A glutamate on one helix of the target stood out in this site, held by side-chain and backbone hydrogen bonds from the CDR-H2 loop of an antibody Fv. The target was the phage tail assembly chaperone (TAC) of Lysinibacillus, or possibly one domain of it. Nothing was measured here: every structure and outcome was a computed prediction.

Target sequence: MAEKVITINDKEVVFKITGQTPLMYRSMFAGADFLKDFMNLEKSQSAGIAFESIEFYQMVYCLAKKGNPEIPDMDAWLDSFDEGFPIMDIFPEILPLIQANFSVAPKKKPTRSKK

Starting Fv: VH: DVQLQESGPSLVKPSQTLSLTCSVTGDTSNVIQSSWIRKFPGNRLEYMGYVTLLGNTYYNPSLKSRISITRDTSKNQYYLDLNSVTTEDTATYYCANGFTAYWGQGTLVTVSA VL: DIVLTQSPATLSVTPGNSVSLSCRASQSVKPFLHWYQQKSHESPRLLIKYASERESGIPSRFRGRGRGTRFRLSINSVETEDFGMYFCQQLYSDNYTFGGGTKLEIK

Here is the predicted structure of the unmutated complex.
Amino acid sequence: MAEKVITINDKEVVFKITGQTPLMYRSMFAGADFLKDFMNLEKSQSAGIAFESIEFYQMVYCLAKKGNPEIPDMDAWLDSFDEGFPIMDIFPEILPLIQANFSVAPKKKPTRSKK
Amino acid sequence: DVQLQESGPSLVKPSQTLSLTCSVTGDTSNVIQSSWIRKFPGNRLEYMGYVTLLGNTYYNPSLKSRISITRDTSKNQYYLDLNSVTTEDTATYYCANGFTAYWGQGTLVTVSA
Amino acid sequence: DIVLTQSPATLSVTPGNSVSLSCRASQSVKPFLHWYQQKSHESPRLLIKYASERESGIPSRFRGRGRGTRFRLSINSVETEDFGMYFCQQLYSDNYTFGGGTKLEIK
């Protein structure tokens, strides 16, 4: 279990991830696969692709809902940020949080580990 | 709140492999995209490529057959290997993280016979 | 590759005056454009992210605007510490290309 608090448009937003997150995500988003969506986003790191991905908004909302069960549904929650939701500022902070809480190993190891 | 430091040789002979290390310290929770960039004489910046948290890579097409970027998460380090260098590879090499928000100090590498 | 063209190449200004630097992309990069300052013997310093968002600690005299293919960095009331190189960078595609830079120098 891990938790991160981020200030967005002067609001403190709590993001929380637990072992139940994949099941919660599947339930919230018509059978979507949390880990598969995470791995696809991680594979393609360009800012434009992440900004256009509904899956990243869905993952972000799922973590926010776990952090505060009282937030409204995703569309209403995203709309509550008067200056728009800053998905690209959130992106760098959420990916490591997800990776740390699931056993997803890096694809490559360096051959130069002596230094 | 993340610090990066390049290390490696300052002089490399043509046809050899240029090998550099980036050491990452501080708040490593933001190490999600580990990049290399170089600045040529004359102030031209070239993006070289990245390795991601899970080990996926992207390489600039102009370098694709010569470049390798790898990481060792246990050491908080990542690496640049550039094969078959020529004098045109003389540049200051930077490592960067957080979608190039955080930069190392840079290291000048000269390729000369 | 997305090409970024910066103009002018050199901009001479008396401190206290305001300037505007241009960056033009060969195709739309939406708002995914960063501005950097690089002084002699220093690493690039992120000033503006995503076209208009000032990085923490950047003075309010720096202001970015634009979307798509045309972007500008404004510096109101230039201070002596502002002289140096300025670069734009797009992050829309995986090849995070940079512009050729604008040198801001004292007149």
């Amino acid at each position: 279990m891990a938790e991160k608090v981020i200030t967005i448009n002067d609001k403190e937003v709590v993001f929380k991830i637990t072992g139940q997150t994949p099941l919660m995500y599947r339930s919230m988003f018509a059978g979507a696969d949390f880990l598969k969506d995470f791995m696809n986003l991680e594979k393609s790191q360009s800012a434009g692709i992440a900004f256009e991905s509904i899956e990243f908004y869905q993952m972000v909302y799922c973590l926010a809902k776990k952090g505060n069960p009282e937030i409204p549904d995703m569309d209403a929650w995203l709309d509550s940020f008067d200056e728009g939701f800053p998905i690209m500022d959130i992106f760098p902070e959420i990916l490591p949080l997800i990776q740390a809480n699931f056993s997803v190993a890096p694809k490559k190891k360096p051959t130069r580990s002596k230094k | 709140d993340v610090q990066l430091q390049e290390s490696g040789p300052s002089l490399v002979k043509p046809s050899q492999t240029l090998s550099l290390t980036c050491s990452v310290t501080g708040d490593t929770s933001n190490v999600i995209q580990s990049s290399w960039i170089r600045k040529f004489p004359g102030n031209r910046l070239e993006y070289m490529g990245y390795v991601t948290l899970l080990g996926n890579t992207y390489y600039n097409p102009s370098l694709k057959s010569r470049i390798s970027i790898t990481r060792d998460t246990s050491k908080n380090q990542y690496y640049l290997d550039l094969n078959s260098v020529t004098t045109e590879d003389t540049a200051t090499y930077y490592c960067a993280n957080g979608f190039t928000a955080y930069w190392g100090q840079g290291t000048l590498v000269t390729v000369s016979a | 590759d997305i090409v970024l063209t910066q103009s002018p190449a050199t901009l001479s200004v008396t401190p206290g005056n305001s300037v505007s630097l241009s960056c033009r992309a060969s195709q739309s990069v939406k708002p995914f454009l960063h501005w950097y300052q690089q002084k002699s013997h220093e690493s690039p310093r992120l000033l503006i992210k995503y076209a208009s968002e000032r990085e923490s600690g950047i003075p309010s005299r720096f202001r970015g605007r634009g979307r798509g293919t045309r972007f500008r960095l404004s510096i109101n009331s230039v201070e002596t510490e502002d002289f140096g190189m300025y670069f734009c960078q797009q992050l829309y595609s995986d090849n995070y290309t940079f512009g050729g830079g604008t040198k801001l120098e004292i007149k």

Numbering runs sequentially along each chain. Binder residues are marked VH or VL, and unmarked residues belong to the target.

Initially, VH T52, VH L53, VH L54 and VH N56 surrounded that glutamate, E42. CDR-L3 hydrogen-bonded along Q45 to A47, while VH I32, VH F99, VL F32 and VL Y50 covered a nonpolar patch that included M88, F91 and P92.

## Variant 1

Given VH L53M/G55L and VL E55L, the model expected improved binding. VH M53 kept the backbone hydrogen bond to E42 and the contact with Q99, and also lay against E42, L95 and P96. VH L55 rested on P106 and K108, where glycine had only grazed P106 and K107. Nearby, VH I32 gained F91, and VH N56 lost its bond to K107. VL position 55 made no lasting contact before or after.

Added nonpolar burial probably helped, though no substitution was tested alone. All three were carried forward in the best design so far.

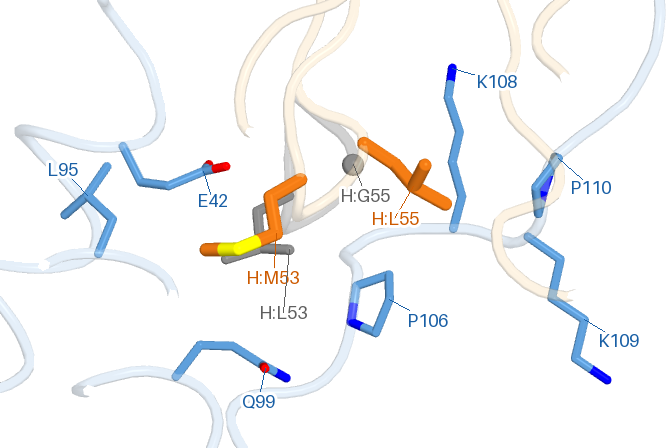
VH L53M/G55L beside E42, L95, Q99, P106 and K108, with old side chains gray, new ones orange and target residues blue. Throughout, dashed lines are the polar contacts of just the one model drawn; the text goes by what most predictions agree on, which may be fewer bonds.

## Variant 2

As for VH F99L with VL L91F/Y96L, predicted binding suffered severely. VH F99 had lain against M88, F91 and P92, while VL L91 and VL Y96 had bonded to the backbone at A47 and Q45, respectively. No reliable pose emerged, leaving the new contacts unknown. Losing a broad ring and a hydrogen-bonding hydroxyl may both have mattered.

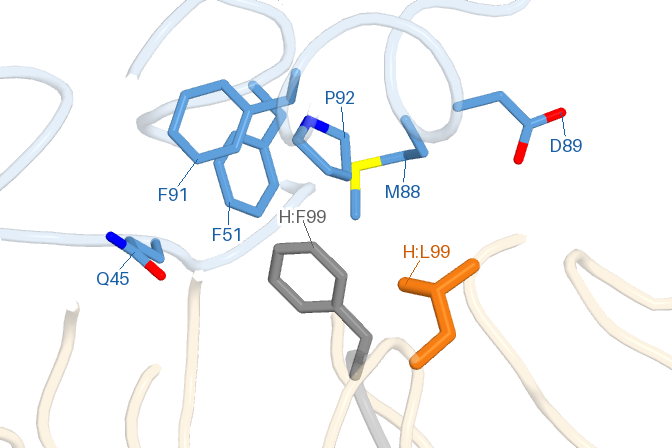
VH F99L laid onto the earlier pose, near M88, F91 and P92.

## Variant 3

VH F99L with VL Y50R came next, and the prediction was greatly reduced binding. Both substitutions removed aromatic rings from M88, and the complex could not be modelled with confidence. A smaller leucine and a charged arginine plausibly made poor partners for this nonpolar surface.

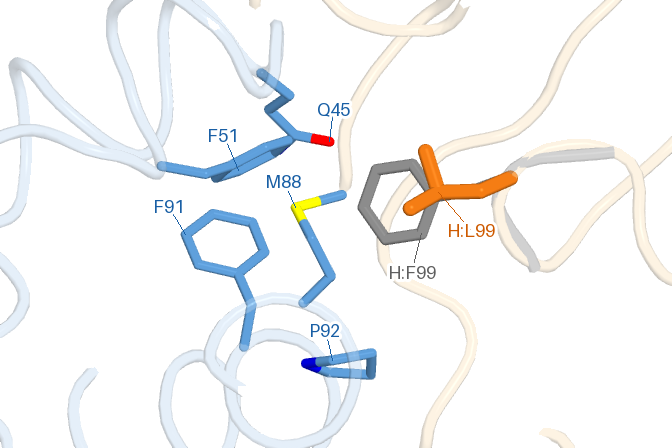
VH F99L overlaid on the earlier pose, among F51, M88, F91 and P92.

## Variant 4

With VH N30I/I32L and VL Y92S, binding was expected to be much diminished. VH I30 remained peripheral, as the asparagine had been, and VH L32 kept P92, L95 and P96 but lost F91. VL S92 retained the bond to S46 but gave up both packing and backbone pairing with G48.

Elsewhere, VH Y50 and VL D94 lost bonds to the backbone of Q45 and S46, respectively. New contacts of VL F32 with G48 and VL Y96 with S46 apparently did not compensate.

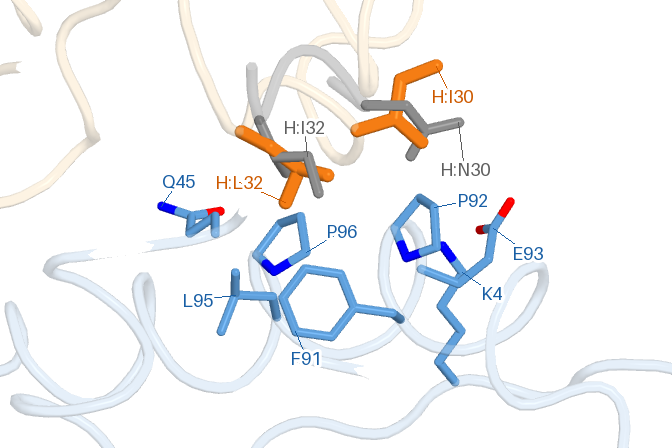
VH N30I/I32L beside K4, F91, P92, E93, L95 and P96.

## Variant 5

In the case of VL Y50T/Y92K/D94L, modelled binding fell sharply. VL Y50 had touched M88, VL Y92 had engaged S46 and G48, and VL D94 had bonded to S44 and the S46 backbone. The new arrangement was uncertain, but a leucine side chain cannot accept the aspartate's hydrogen bonds, which suggested one cause.

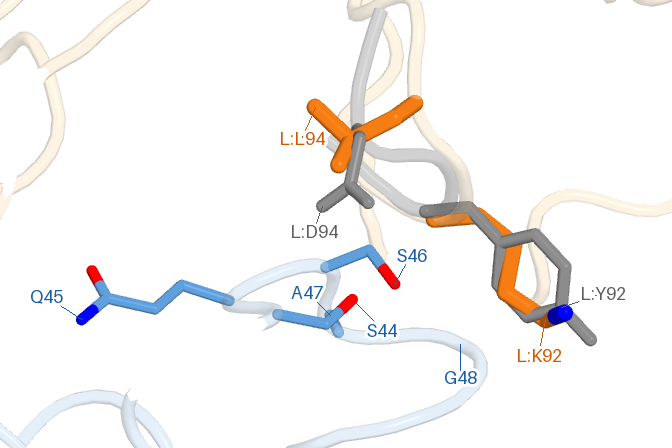
VL Y92K/D94L laid onto the earlier pose, along S44 to G48.

## Variant 6

For VH N30D/F99G, the predicted verdict was far weaker binding. No dependable structure resulted. Glycine presumably left bare the patch that VH F99 had covered, and the new aspartate may have been repelled by E93, which VH N30 had brushed.

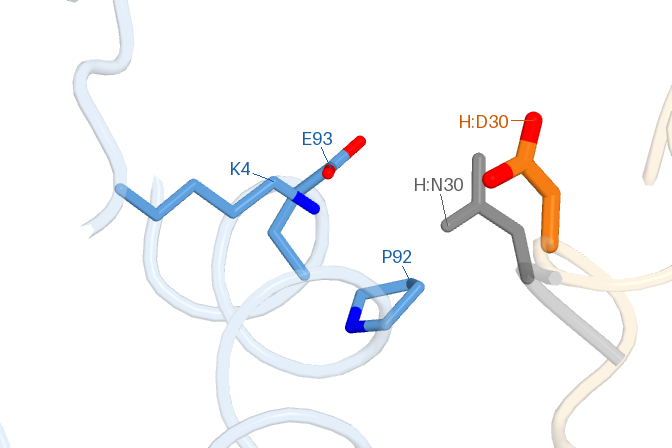
VH N30D overlaid on the earlier pose, near K4, P92 and E93.

## Variant 7

Given VH Y50D/L54I, the model expected a large loss of binding. VH Y50 had bonded to the Q45 backbone, and VH L54 had nestled among F38, E42, Q99 and V104. The variant could not be placed reliably. Aspartate may have been too short to reach Q45, and isoleucine, branched nearer the backbone, may have fitted the leucine's niche poorly.

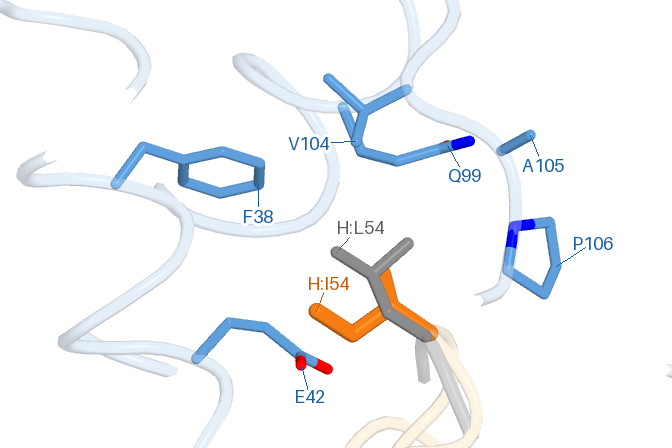
VH L54I laid onto the earlier pose, among F38, E42, Q99 and V104.

## Variant 8

As for VH S29T with VL Y92P, computed binding suffered badly. VH S29 had merely skimmed P96, whereas VL Y92 had bonded through its backbone to S46 and G48. Proline restricts the backbone and lacks an amide hydrogen, making it the likelier cause, although there was no trustworthy pose to confirm this.

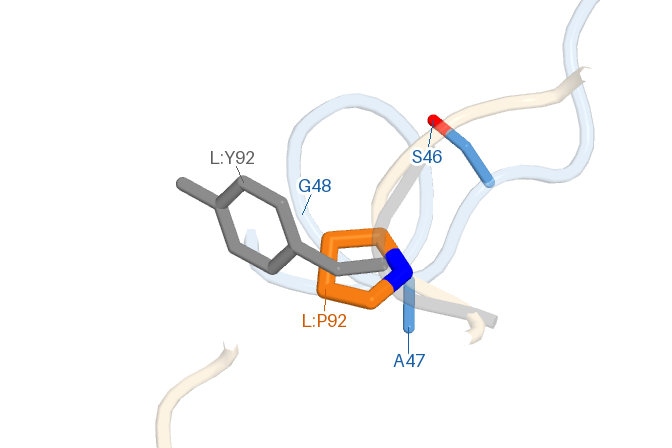
VL Y92P overlaid on the earlier pose, beside S46, A47 and G48.

## Variant 9

VH Y50K with VL Y92F drew a prediction of greatly reduced binding. The geometry was unresolved. Flexible, charged lysine may have failed to replace the bond from VH Y50 to Q45. VL F92 could in principle have kept the tyrosine's backbone bonds and G48 packing, so those contacts did not explain any cost there.

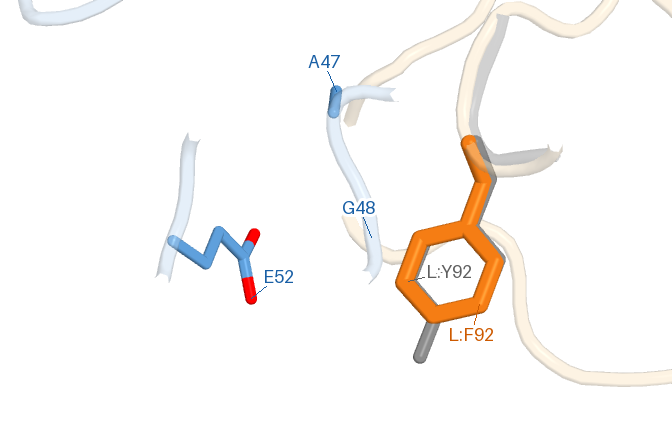
VL Y92F laid onto the earlier pose, near A47, G48 and E52.

## Variant 10

With VH I32N/L55V/N56M, much weaker binding was expected. The model settled on no clear complex. Polar asparagine seemed ill suited to the place VH I32 had filled among F91, P92, L95 and P96. Valine also offered less reach toward P106, and methionine could not reproduce the hydrogen bond from VH N56 to E42.

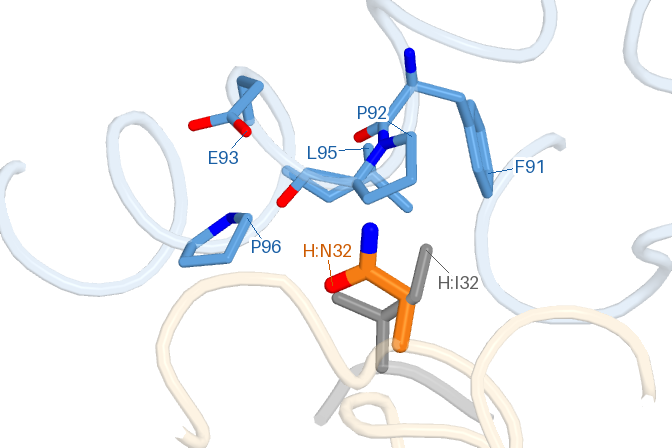
VH I32N overlaid on the earlier pose, among F91, P92, L95 and P96.

## Variant 11

In the case of VH L55D with VL D94N, predicted binding dropped steeply. The new contacts were uncertain. Aspartate probably lacked the nonpolar surface that VH L55 had offered P106 and K108, despite the lysine's opposite charge. Neutralizing VL D94 may also have weakened its bonds to S44 and S46.

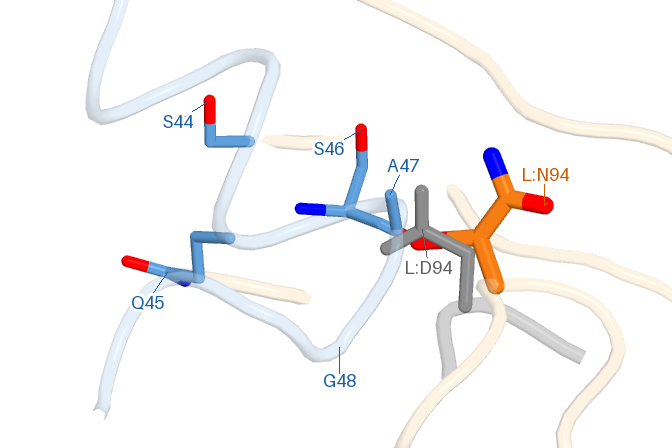
VL D94N beside the target stretch from S44 to G48.

## Variant 12

VH L54Q/N56D followed, and the predicted call was far poorer binding. No credible pose was found. VH N56 had donated a hydrogen bond to E42, whereas aspartate would be expected to repel it. Glutamine, meanwhile, put a polar amide where VH L54 had met F38 and V104.

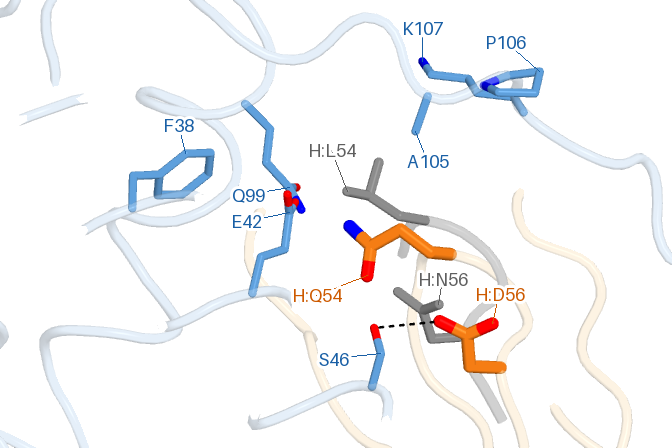
VH L54Q/N56D near F38, E42, Q99, P106 and K107.

## Variant 13

Given VL F32V/S93H, the model expected severely diminished binding. VL F32 had spanned A47 and M88, while VL S93 had only grazed S46. Valine was perhaps too small to bridge that gap, but without a reliable structure, crowding by histidine could not be excluded.

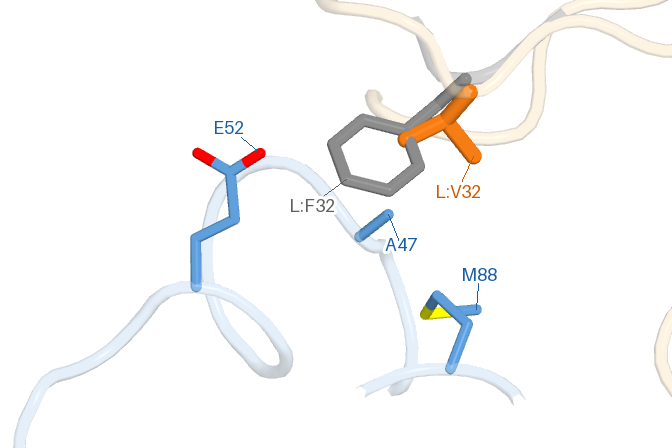
VL F32V laid onto the earlier pose, near A47, E52 and M88.

## Variant 14

As for VH Q33Y/N56W with VL F32L, modelled binding suffered greatly. VH Q33 and VH N56 had hydrogen-bonded to Q45 and E42, respectively, and bulky rings may have disrupted both pairings. Leucine also replaced the ring against A47 and M88. The pose was too uncertain to show the consequences.

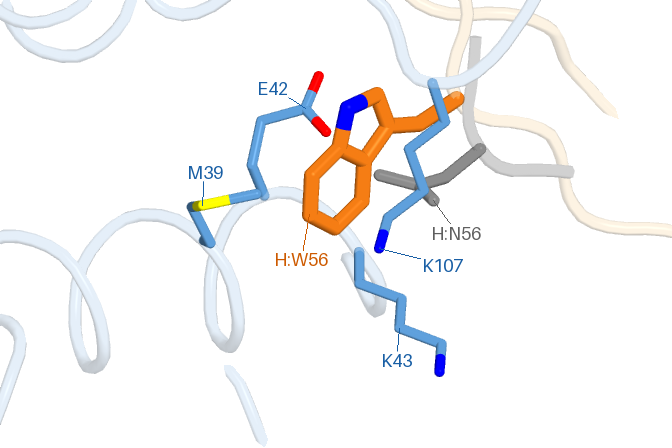
VH N56W overlaid on the earlier pose, beside M39, E42, K43 and K107.

## Variant 15

For VH L55A/N56L with VL Y92F, the prediction was a large reduction in binding. No well-defined complex emerged. Alanine probably gave up packing against P106 and K108, and leucine removed an amide that had bonded to E42. Any effect of the lost tyrosine hydroxyl near G48 could not be separated from these changes.

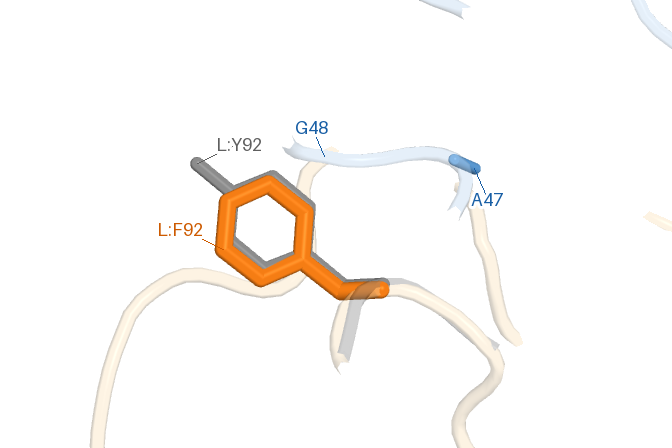
VL Y92F laid onto the earlier pose, beside A47 and G48.

## Variant 16

Given VH G98N and VL L91Y, the model expected improved binding. VL Y91 kept the leucine's backbone bond with A47 and added packing against A47 and M88. VL F32 lost M88, but VL Y50 gained contact with P86 and bonds to the backbone of M88 and D89. VH N98 lightly touched P92, where glycine had made no lasting contact.

The closer fit around M88 seemed the likeliest explanation, although neither substitution was isolated. Both were kept.

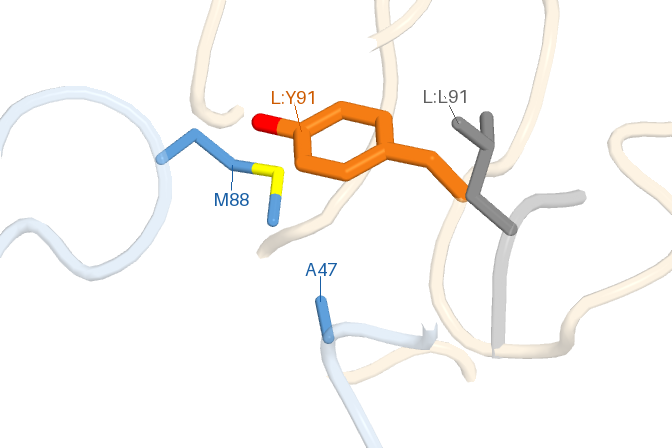
VL L91Y beside A47 and M88.

## What the target favored

The best design overall combined VH L53M/G55L/G98N with VL E55L/L91Y. It was predicted to bind far better than the starting Fv, and its interface was modelled with confidence.

Final Fv: VH: DVQLQESGPSLVKPSQTLSLTCSVTGDTSNVIQSSWIRKFPGNRLEYMGYVTMLLNTYYNPSLKSRISITRDTSKNQYYLDLNSVTTEDTATYYCANNFTAYWGQGTLVTVSA VL: DIVLTQSPATLSVTPGNSVSLSCRASQSVKPFLHWYQQKSHESPRLLIKYASERLSGIPSRFRGRGRGTRFRLSINSVETEDFGMYFCQQYYSDNYTFGGGTKLEIK

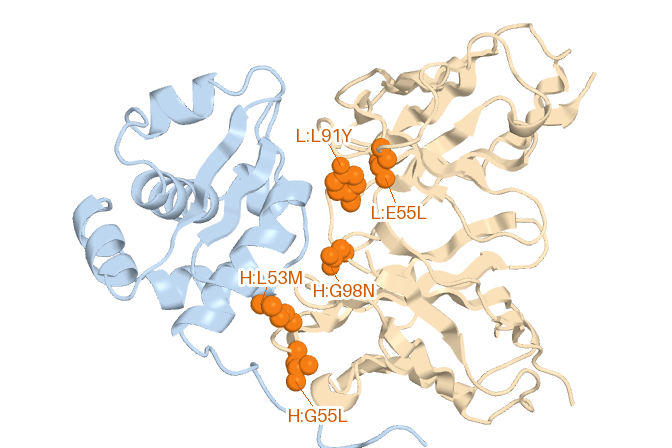
The final complex, with the target pale blue, the binder pale orange and side chains that differ from the start as orange spheres.

Because substitutions always came in groups, the preferences at single positions remained inferences. Around E42, the predictions favored small, neutral hydrogen-bond donors, VH T52 and VH N56. Beside them, nonpolar VH M53, VH L54 and VH L55 together reached F38, L95, V104 and P106. The surface from M88 to P96 suited aliphatic VH I32 and aromatic VH F99, VL Y50 and VL Y91, with the ring of VL F32 alongside on A47, F51 and I87. The stretch from S44 to G48 called for hydrogen bonds, supplied by the side chains of VH Y50, VL D94 and VL Y96 and the backbones of VL Y91 and VL Y92.

The predictions disfavored variants that shrank the interface rings, put polar or charged groups on the nonpolar patches, replaced VH N56 with an acidic or hydrophobic residue, or exchanged VL Y92 or VL D94. They favored adding packing surface while preserving the hydrogen bonds to E42 and the neighboring loop.